The target was the bacterial YcgL domain-containing protein BW247_15695: MKCFVYRSERRADTYLYLPRADDFSTVPEALMRVFGKASLALEFELTPARKLAQAEPRQVMESLREQGFYLQMPPANETLI

The starting binder was a nanobody, numbered here sequentially along its chain: QVQLVESGGGSVQAGGSLRLSCAASGNTSSILNFGWFRQAPGKEREGVAALAILISVTYYADSVKGRFTVSLDNAKNTVYLQMNSLKPEDTALYYCAATNTFIARNVLRPSRYDYWGQGTQVTVSA

Co-folded model of the target and the binder:
Amino acid sequence: MKCFVYRSERRADTYLYLPRADDFSTVPEALMRVFGKASLALEFELTPARKLAQAEPRQVMESLREQGFYLQMPPANETLI
Amino acid sequence: QVQLVESGGGSVQAGGSLRLSCAASGNTSSILNFGWFRQAPGKEREGVAALAILISVTYYADSVKGRFTVSLDNAKNTVYLQMNSLKPEDTALYYCAATNTFIARNVLRPSRYDYWGQGTQVTVSA
Repeated sequence: MKCFVYRSERRADTYLYLPRADDFSTVPEALMRVFGKASLALEFELTPARKLAQAEPRQVMESLREQGFYLQMPPANETLI
Repeated sequence: QVQLVESGGGSVQAGGSLRLSCAASGNTSSILNFGWFRQAPGKEREGVAALAILISVTYYADSVKGRFTVSLDNAKNTVYLQMNSLKPEDTALYYCAATNTFIARNVLRPSRYDYWGQGTQVTVSA
């Protein structure tokens, strides 16, 4: 399936995956307010075997099927603080 | 690696109230959604209430709307389910669930959740 990945201008390392370019109609308005301005960063073909740096491909595919988008947050970095 | 521990279950008369707690521990900073589920004997597990943390939106099954309230205490990593006006049909084993995936649709579906507690029993007598 085709994926279009948008970077959040407001939130570091935060991305939104869509099945169609520039179609944010499936994304809750409240989420778009938190996410802020989106810019296209990448488009690619998503398959179950596709390696993703910060996400599981099957999880992304399920989210796209179930709700029409996938939100990638920065990794939960428990670096000691 | 998230551990969820429910508490607050018990027996109560119809019309009564109970407050369930779900304490989350482990790698909790990555949790984006919590859910409360229940299962009565001989029935499938069903979603009761859910919370999308990032956008502060709550979801409820029609059977509990207006009676149950889900809330979160971020400082304690604890999710609550306030159950008012309890009915015998609310009798079930109640589970807390969590996921690292942001979900805003079909949020009361058990398969959307990665982590589960062991459950706490709620019994409502007529």

All the structures and binding outcomes that follow were predicted by computation, and none was measured.

## Variant 1: V57E

The V57E substitution was predicted to be neutral with respect to affinity for the target. Neither valine nor glutamate made a steady contact from this position in the binder's CDR2, so the new charge had no evident partner. The starting design remained the template, the running best on which each variant was built.

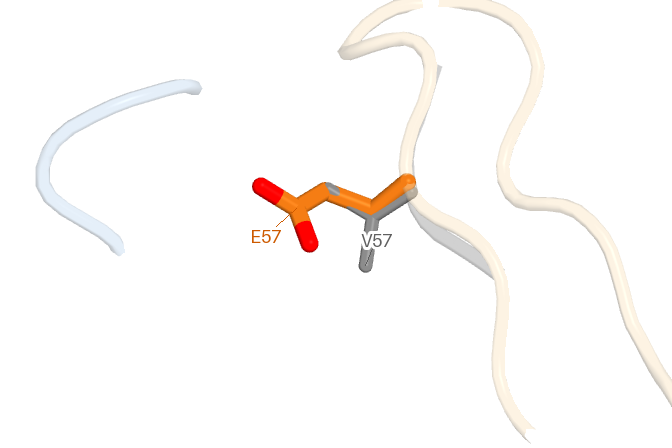
V57E, with the old side chain in gray and the new in orange; target residues, blue in these close-ups, are too distant to appear here. Throughout, dashed lines are the polar contacts of just the one model drawn; a bond that most other predictions lack is treated as absent in the text.

## Variant 2: S29N and R105F

With S29N and R105F in place, predicted binding was compromised. In CDR1, asparagine lost the faint contact that serine had made with target A76. In CDR3, phenylalanine preserved both the packing and the backbone hydrogen bond between R105 and target Q67, although it removed a positive charge near the acidic target residue E66. Neither mutation could be singled out, and both were dropped.

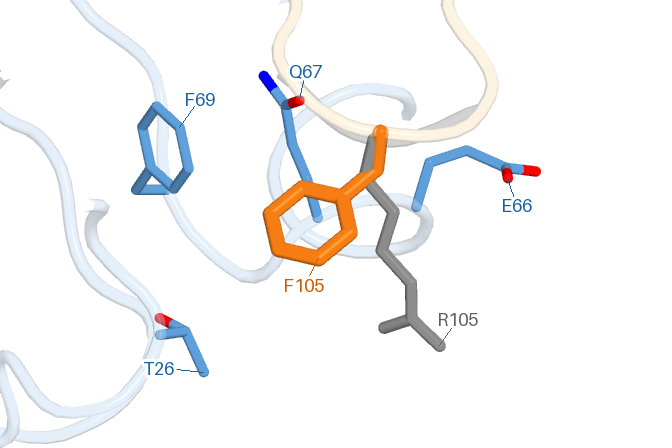
R105F with target residues T26, E66, Q67 and F69.

## Variant 3: S29V and F102Y

The S29V/F102Y variant's modelled grip on the target was far looser than before. No reliable binding pose emerged. In the template, F102 of CDR3 lay against target L31, F69 and L71 and hydrogen-bonded to Q67 through its backbone. Tyrosine's hydroxyl may have been hard to accommodate in that hydrophobic patch, but S29V could also have contributed. The template was unchanged.

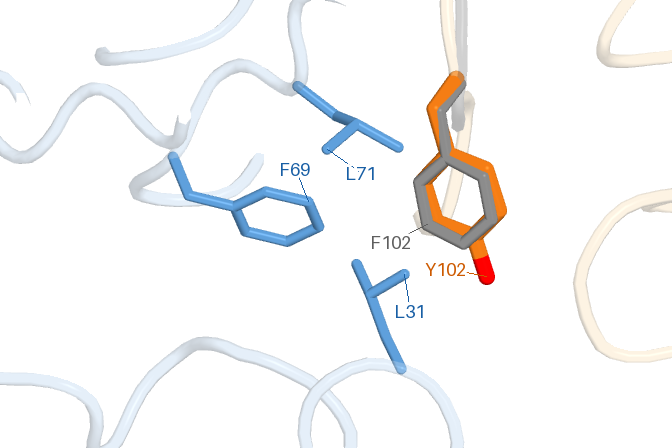
F102Y with target residues L31, F69 and L71.

## Variant 4: S30Q and T101I

Together, the S30Q and T101I substitutions enhanced predicted affinity. In CDR1, serine had only grazed target A76, whereas the longer glutamine packed against it. In CDR3, isoleucine replaced threonine's hydrogen bond to target Q59 with packing on the same residue. Closer packing at either site could explain the gain, since a hydrogen bond that competes with water is often worth little. Both mutations entered the template.

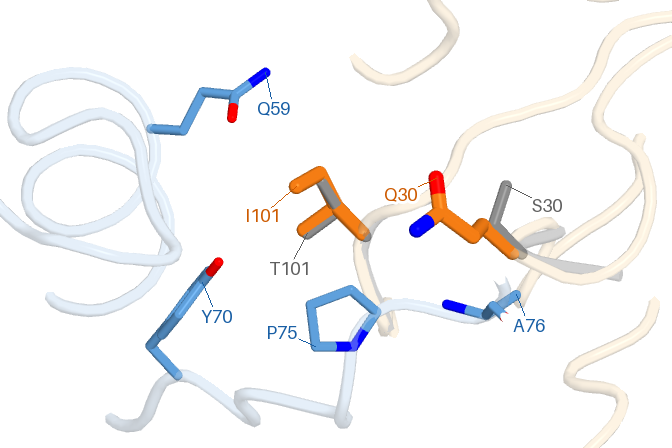
S30Q and T101I with target residues Q59, Y70, P75 and A76.

## Variant 5: L54Q and I101K

If L54Q and I101K were introduced, the predictions suggested, binding would be severely compromised. The complex could no longer be modelled with confidence. L54 in the binder's CDR2 had rested on target V34 and M73, and I101 on target Q59. Both packing side chains became polar or charged at once, so either could have been responsible. Neither change was kept.

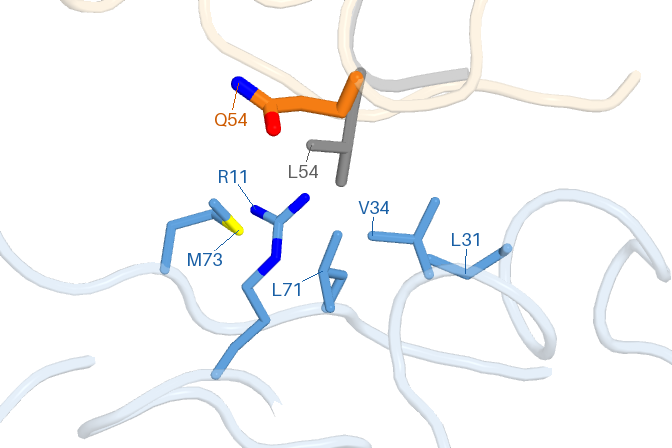
L54Q with target residues R11, L31, V34, L71 and M73.

## Variant 6: N100R

The N100R variant's computed grip was about as tight as the template's. Although this CDR3 position adjoined the contacting residue I101, neither asparagine nor arginine engaged the target steadily. The extra length and charge apparently found nothing to act on, and the mutation was set aside.

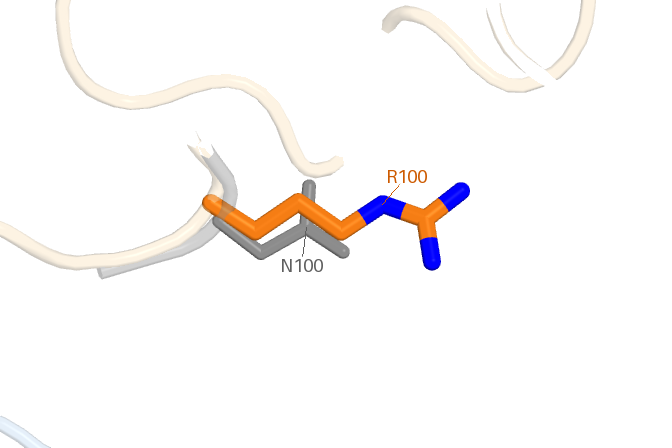
N100R, with no target residue near enough to be shown.

## Variant 7: L32Q and V57E

The L32Q and V57E substitutions were predicted to enhance affinity. In CDR1, leucine's packing on target M73 dwindled to a light touch with glutamine, while binder E57 now brushed target A30. These contacts did not explain the gain. The earlier neutral result for V57E hinted at L32Q, but that mutation was never tried alone and the template had since changed. Both were carried forward.

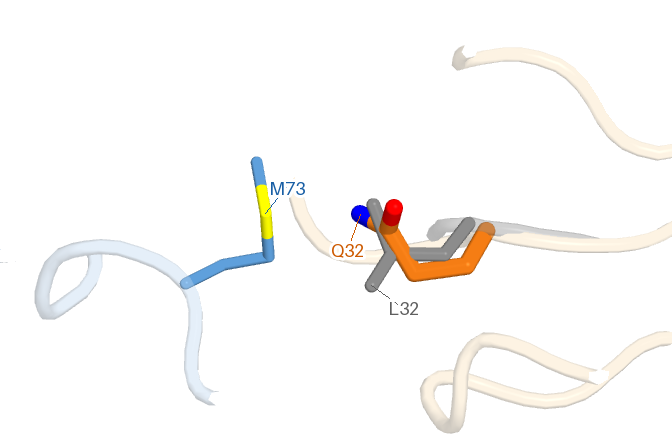
L32Q with target residue M73.

## Variant 8: S29I and N106K

With S29I and N106K, binding was expected to be essentially untouched. Isoleucine, like serine, only skimmed target A76. In CDR3, lysine converted asparagine's hydrogen bond with target E66 into a salt bridge. Such a pairing can look like an upgrade, but charged groups pay to shed water, which may have cancelled any benefit. The template stayed as it was.

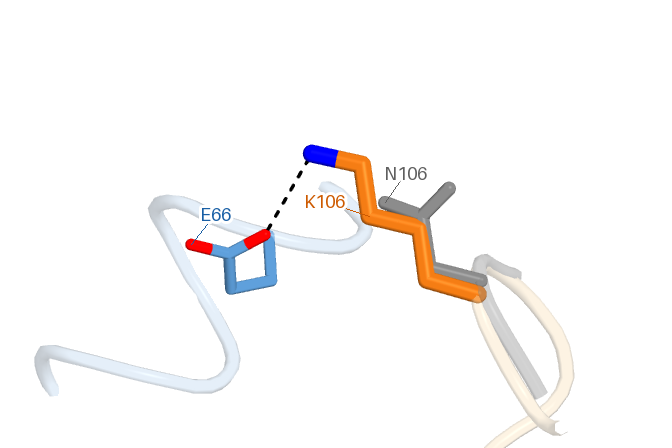
N106K with target residue E66.

## Variant 9: A104Q and R105T

The A104Q/R105T variant's predicted hold on the target was much weaker than before. No dependable pose was found. Both original CDR3 residues had hydrogen-bonded to target Q67 through their backbones. Side-chain changes leave those backbone groups present, but a bulkier glutamine or a branched threonine could have disturbed their placement. The pair was discarded.

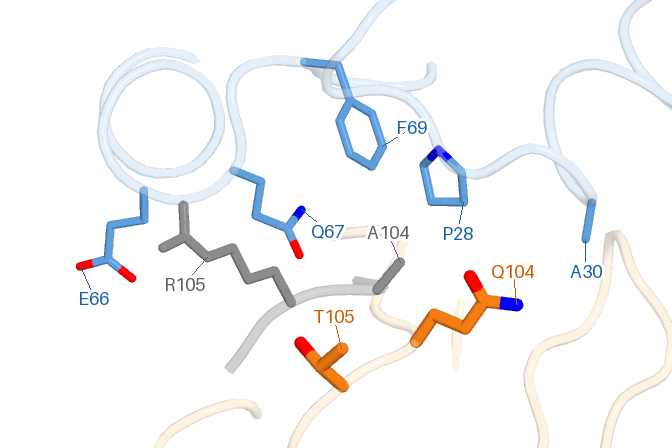
A104Q and R105T with target residues P28, A30, E66, Q67 and F69.

## Variant 10: S29I and L54A

The S29I and L54A substitutions sharply reduced predicted affinity. Binder A54 lost leucine's contacts with target V34 and M73 and met L80 instead. Binder I29 packed on target A76 and N77, and binder Q32 on M73, yet these additions did not compensate. Because S29I had appeared in a neutral variant, shortening L54 was the likelier cause. Neither mutation was retained.

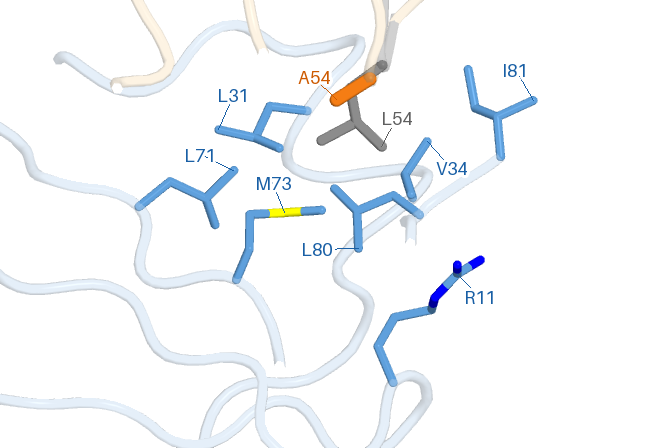
L54A with target residues R11, L31, V34, L71, M73, L80 and I81.

## Variant 11: L54P

If L54P were made, binding would be heavily compromised, according to the model. Proline contacted target L71 and M73 but not V34, and the binder shifted, breaking the contacts of its Q30 with target A76 and its N106 with target E66. Proline's short reach and constrained backbone probably both mattered. Taken with the glutamine and alanine variants, this suggested a need for a full-sized hydrophobic side chain, and L54 stayed.

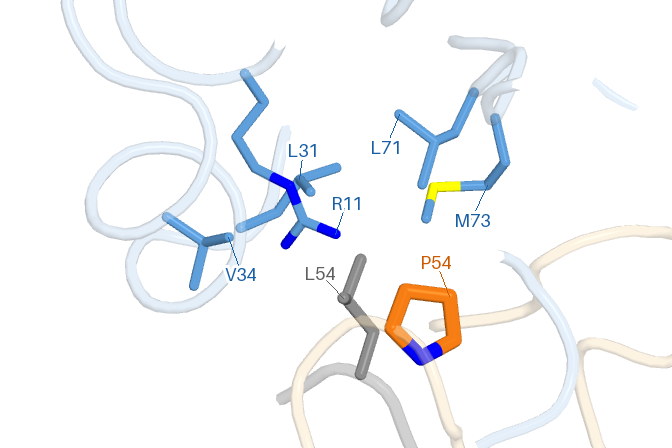
L54P with target residues R11, L31, V34, L71 and M73.

## Variant 12: I55V and R105N

The I55V/R105N variant's modelled grip was looser than the template's. In CDR2, the smaller valine still packed on target A30 and L31, and binder N105 kept arginine's contacts with target Q67. However, the hydrogen bond from binder N106 to target E66 disappeared. Less hydrophobic bulk or the missing positive charge might have been responsible, and neither mutation was adopted.

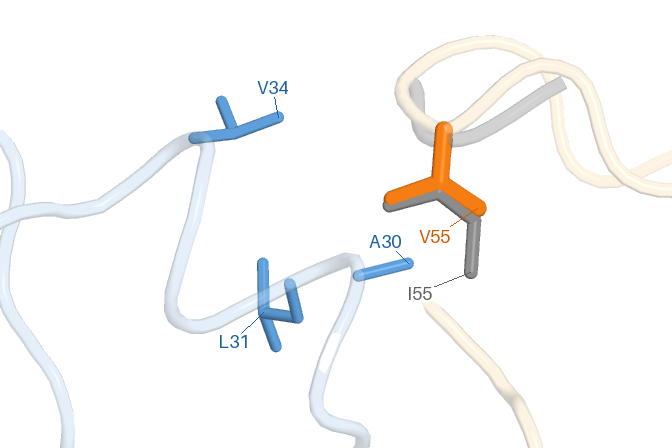
I55V with target residues A30, L31 and V34.

## Variant 13: S29K

The S29K substitution left predicted affinity about the same. Lysine made only the marginal contact with target A76 that serine had, and formed no salt bridge with nearby target E78. This CDR1 position seemed to lie at the fringe of the interface, and serine was retained.

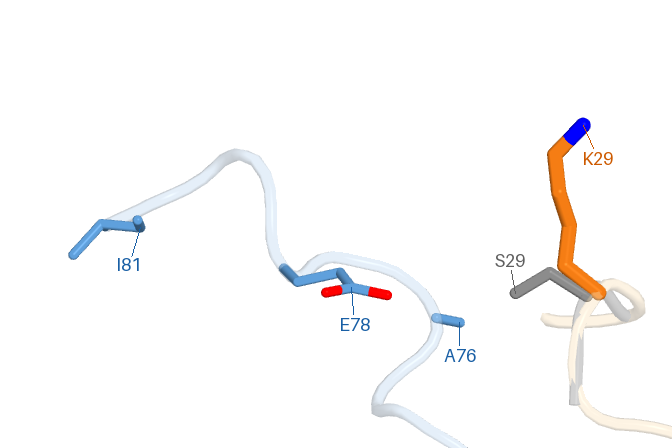
S29K with target residues A76, E78 and I81.

## Variant 14: S29R and R105T

With S29R and R105T, computed binding was badly compromised. Binder R29 glanced off target A76, N77 and I81, while its neighbor Q30 stopped packing on A76. Binder T105 maintained the contacts with target Q67. Since lysine had been tolerated at position 29, and every variant replacing R105 had fared worse, suspicion fell on R105T, although R105 was never mutated alone. The template was kept.

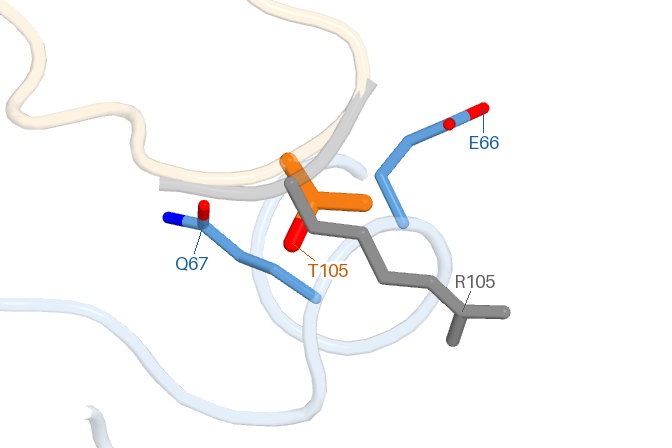
R105T with target residues E66 and Q67.

## Variant 15: I55Y

The I55Y variant's grip was predicted to be far looser than before. Tyrosine kept the contacts with target A30 and L31 and extended to V34, but binder Q30 lost its packing on target A76. The large ring may have fitted poorly against this helix and unsettled the neighboring loop. Touching more of the target did not amount to a better fit, and I55 remained.

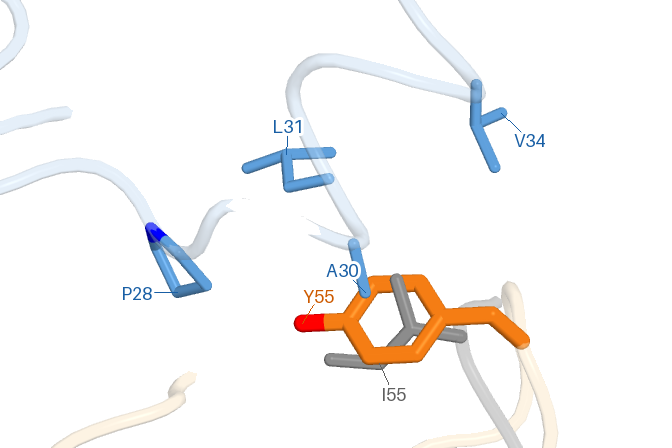
I55Y with target residues P28, A30, L31 and V34.

## Variant 16: I103W

The I103W substitution enhanced predicted affinity for the target. Isoleucine at this CDR3 position had scarcely reached target Q67, whereas tryptophan lay across E62, S63, E66 and Q67 of the target helix. Binder R112 gained a salt bridge with E66, while the hydrogen bonds from the binder's R105 backbone to Q67 and from N106 to E66 were lost. The broad ring, able to cover the carbon portions of polar side chains, plausibly outweighed those losses. This variant became the template.

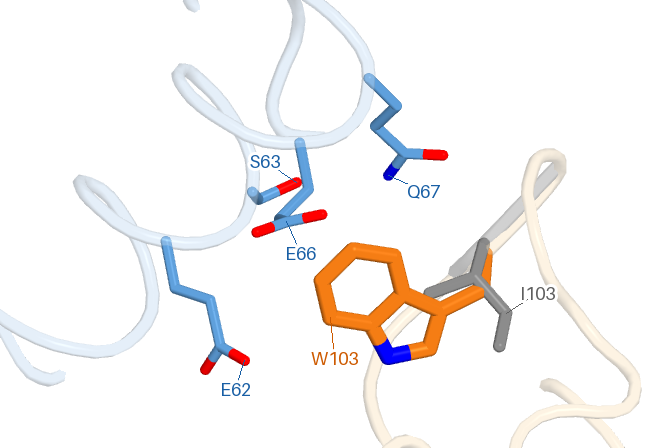
I103W with target residues E62, S63, E66 and Q67.

## Variant 17: A104Y

If A104Y were added, binding would probably be compromised, the predictions indicated. Tyrosine retained alanine's packing on target P28 and its backbone hydrogen bond to Q67. It also packed on target Q67 and F69 and hydrogen-bonded to the backbone of T26, and binder R112 gained a salt bridge with target E62. The contacts alone did not account for the decline, though crowding would also fit the earlier variant containing A104Q. Alanine was kept.

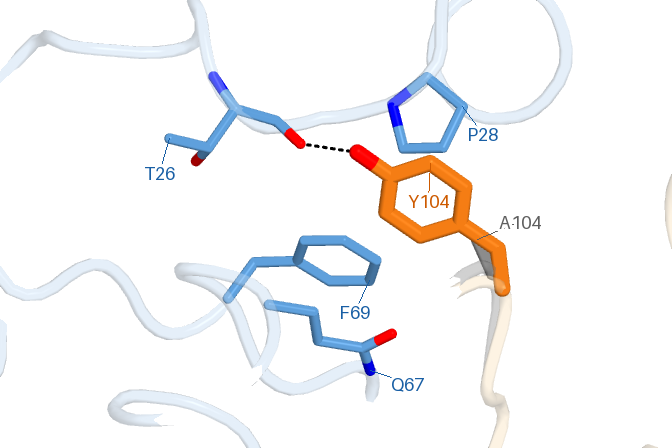
A104Y with target residues T26, P28, Q67 and F69.

## Variant 18: I55P and R112Y

The I55P/R112Y variant's computed grip was much looser than the template's. Proline still contacted target A30 and L31, but tyrosine gave up the salt bridge from CDR3 to target E66 and found no steady replacement. The pose shifted, moving binder Q30 from target A76 to target Q54 and M73. Binder W103 also lost target S63, and R105 stopped packing on target Q67. A distorted CDR2 or the lost charge could have caused this, and both mutations were rejected.

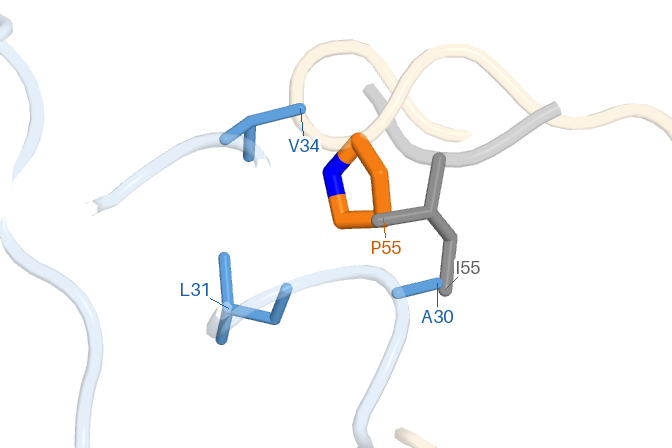
I55P with target residues A30, L31 and V34.

## The final design

The best design was variant 16, which carried S30Q, L32Q, V57E, T101I and I103W. Its predicted binding was far better than that of the starting nanobody, and its interface was modelled with confidence.

Its sequence was: QVQLVESGGGSVQAGGSLRLSCAASGNTSQIQNFGWFRQAPGKEREGVAALAILISETYYADSVKGRFTVSLDNAKNTVYLQMNSLKPEDTALYYCAATNIFWARNVLRPSRYDYWGQGTQVTVSA

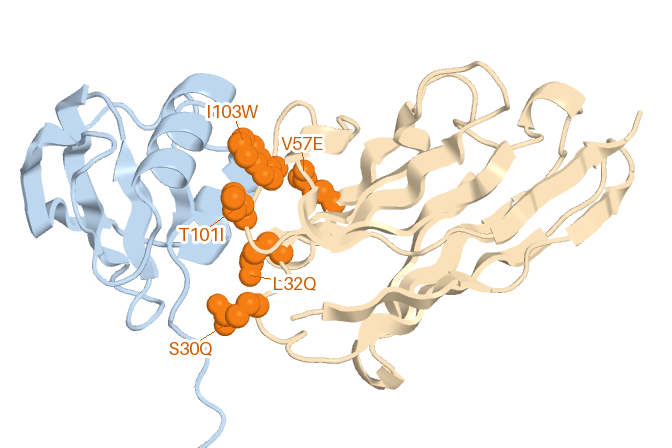
The final complex, with the target in pale blue, the binder in pale orange and the side chains that differ from the start as orange spheres.

## What the target wants from a binder

The predictions favored well-fitted hydrophobic side chains on the target's nonpolar patch: binder L54 on V34 and M73, I55 on A30 and L31, and F102 on L31, F69 and L71. Along the target helix from Q59 to Q67, they favored a broad aromatic ring at binder position 103 and a small alanine at 104, whose backbone, like that of F102, hydrogen-bonded to Q67. Arginines completed this side of the interface, with binder R105 against Q67 and R109 and R112 paired with E66, although R109 was never varied.

Binder Q30 on target A76 and I101 on target Q59 were favored as a pair, as were binder Q32 and E57, whose benefit remained unexplained. Binder positions 29 and 100 offered no evident gain.

The single mutations argued against proline at binder position 54 and tyrosine at 55 or 104. Less directly, the paired mutations argued against shrinking L54 or making it polar, adding a hydroxyl to F102, and replacing R105 or R112. Overall, the predictions favored filling unused surface while preserving the existing pose, and extra contacts alone were no guarantee of improvement.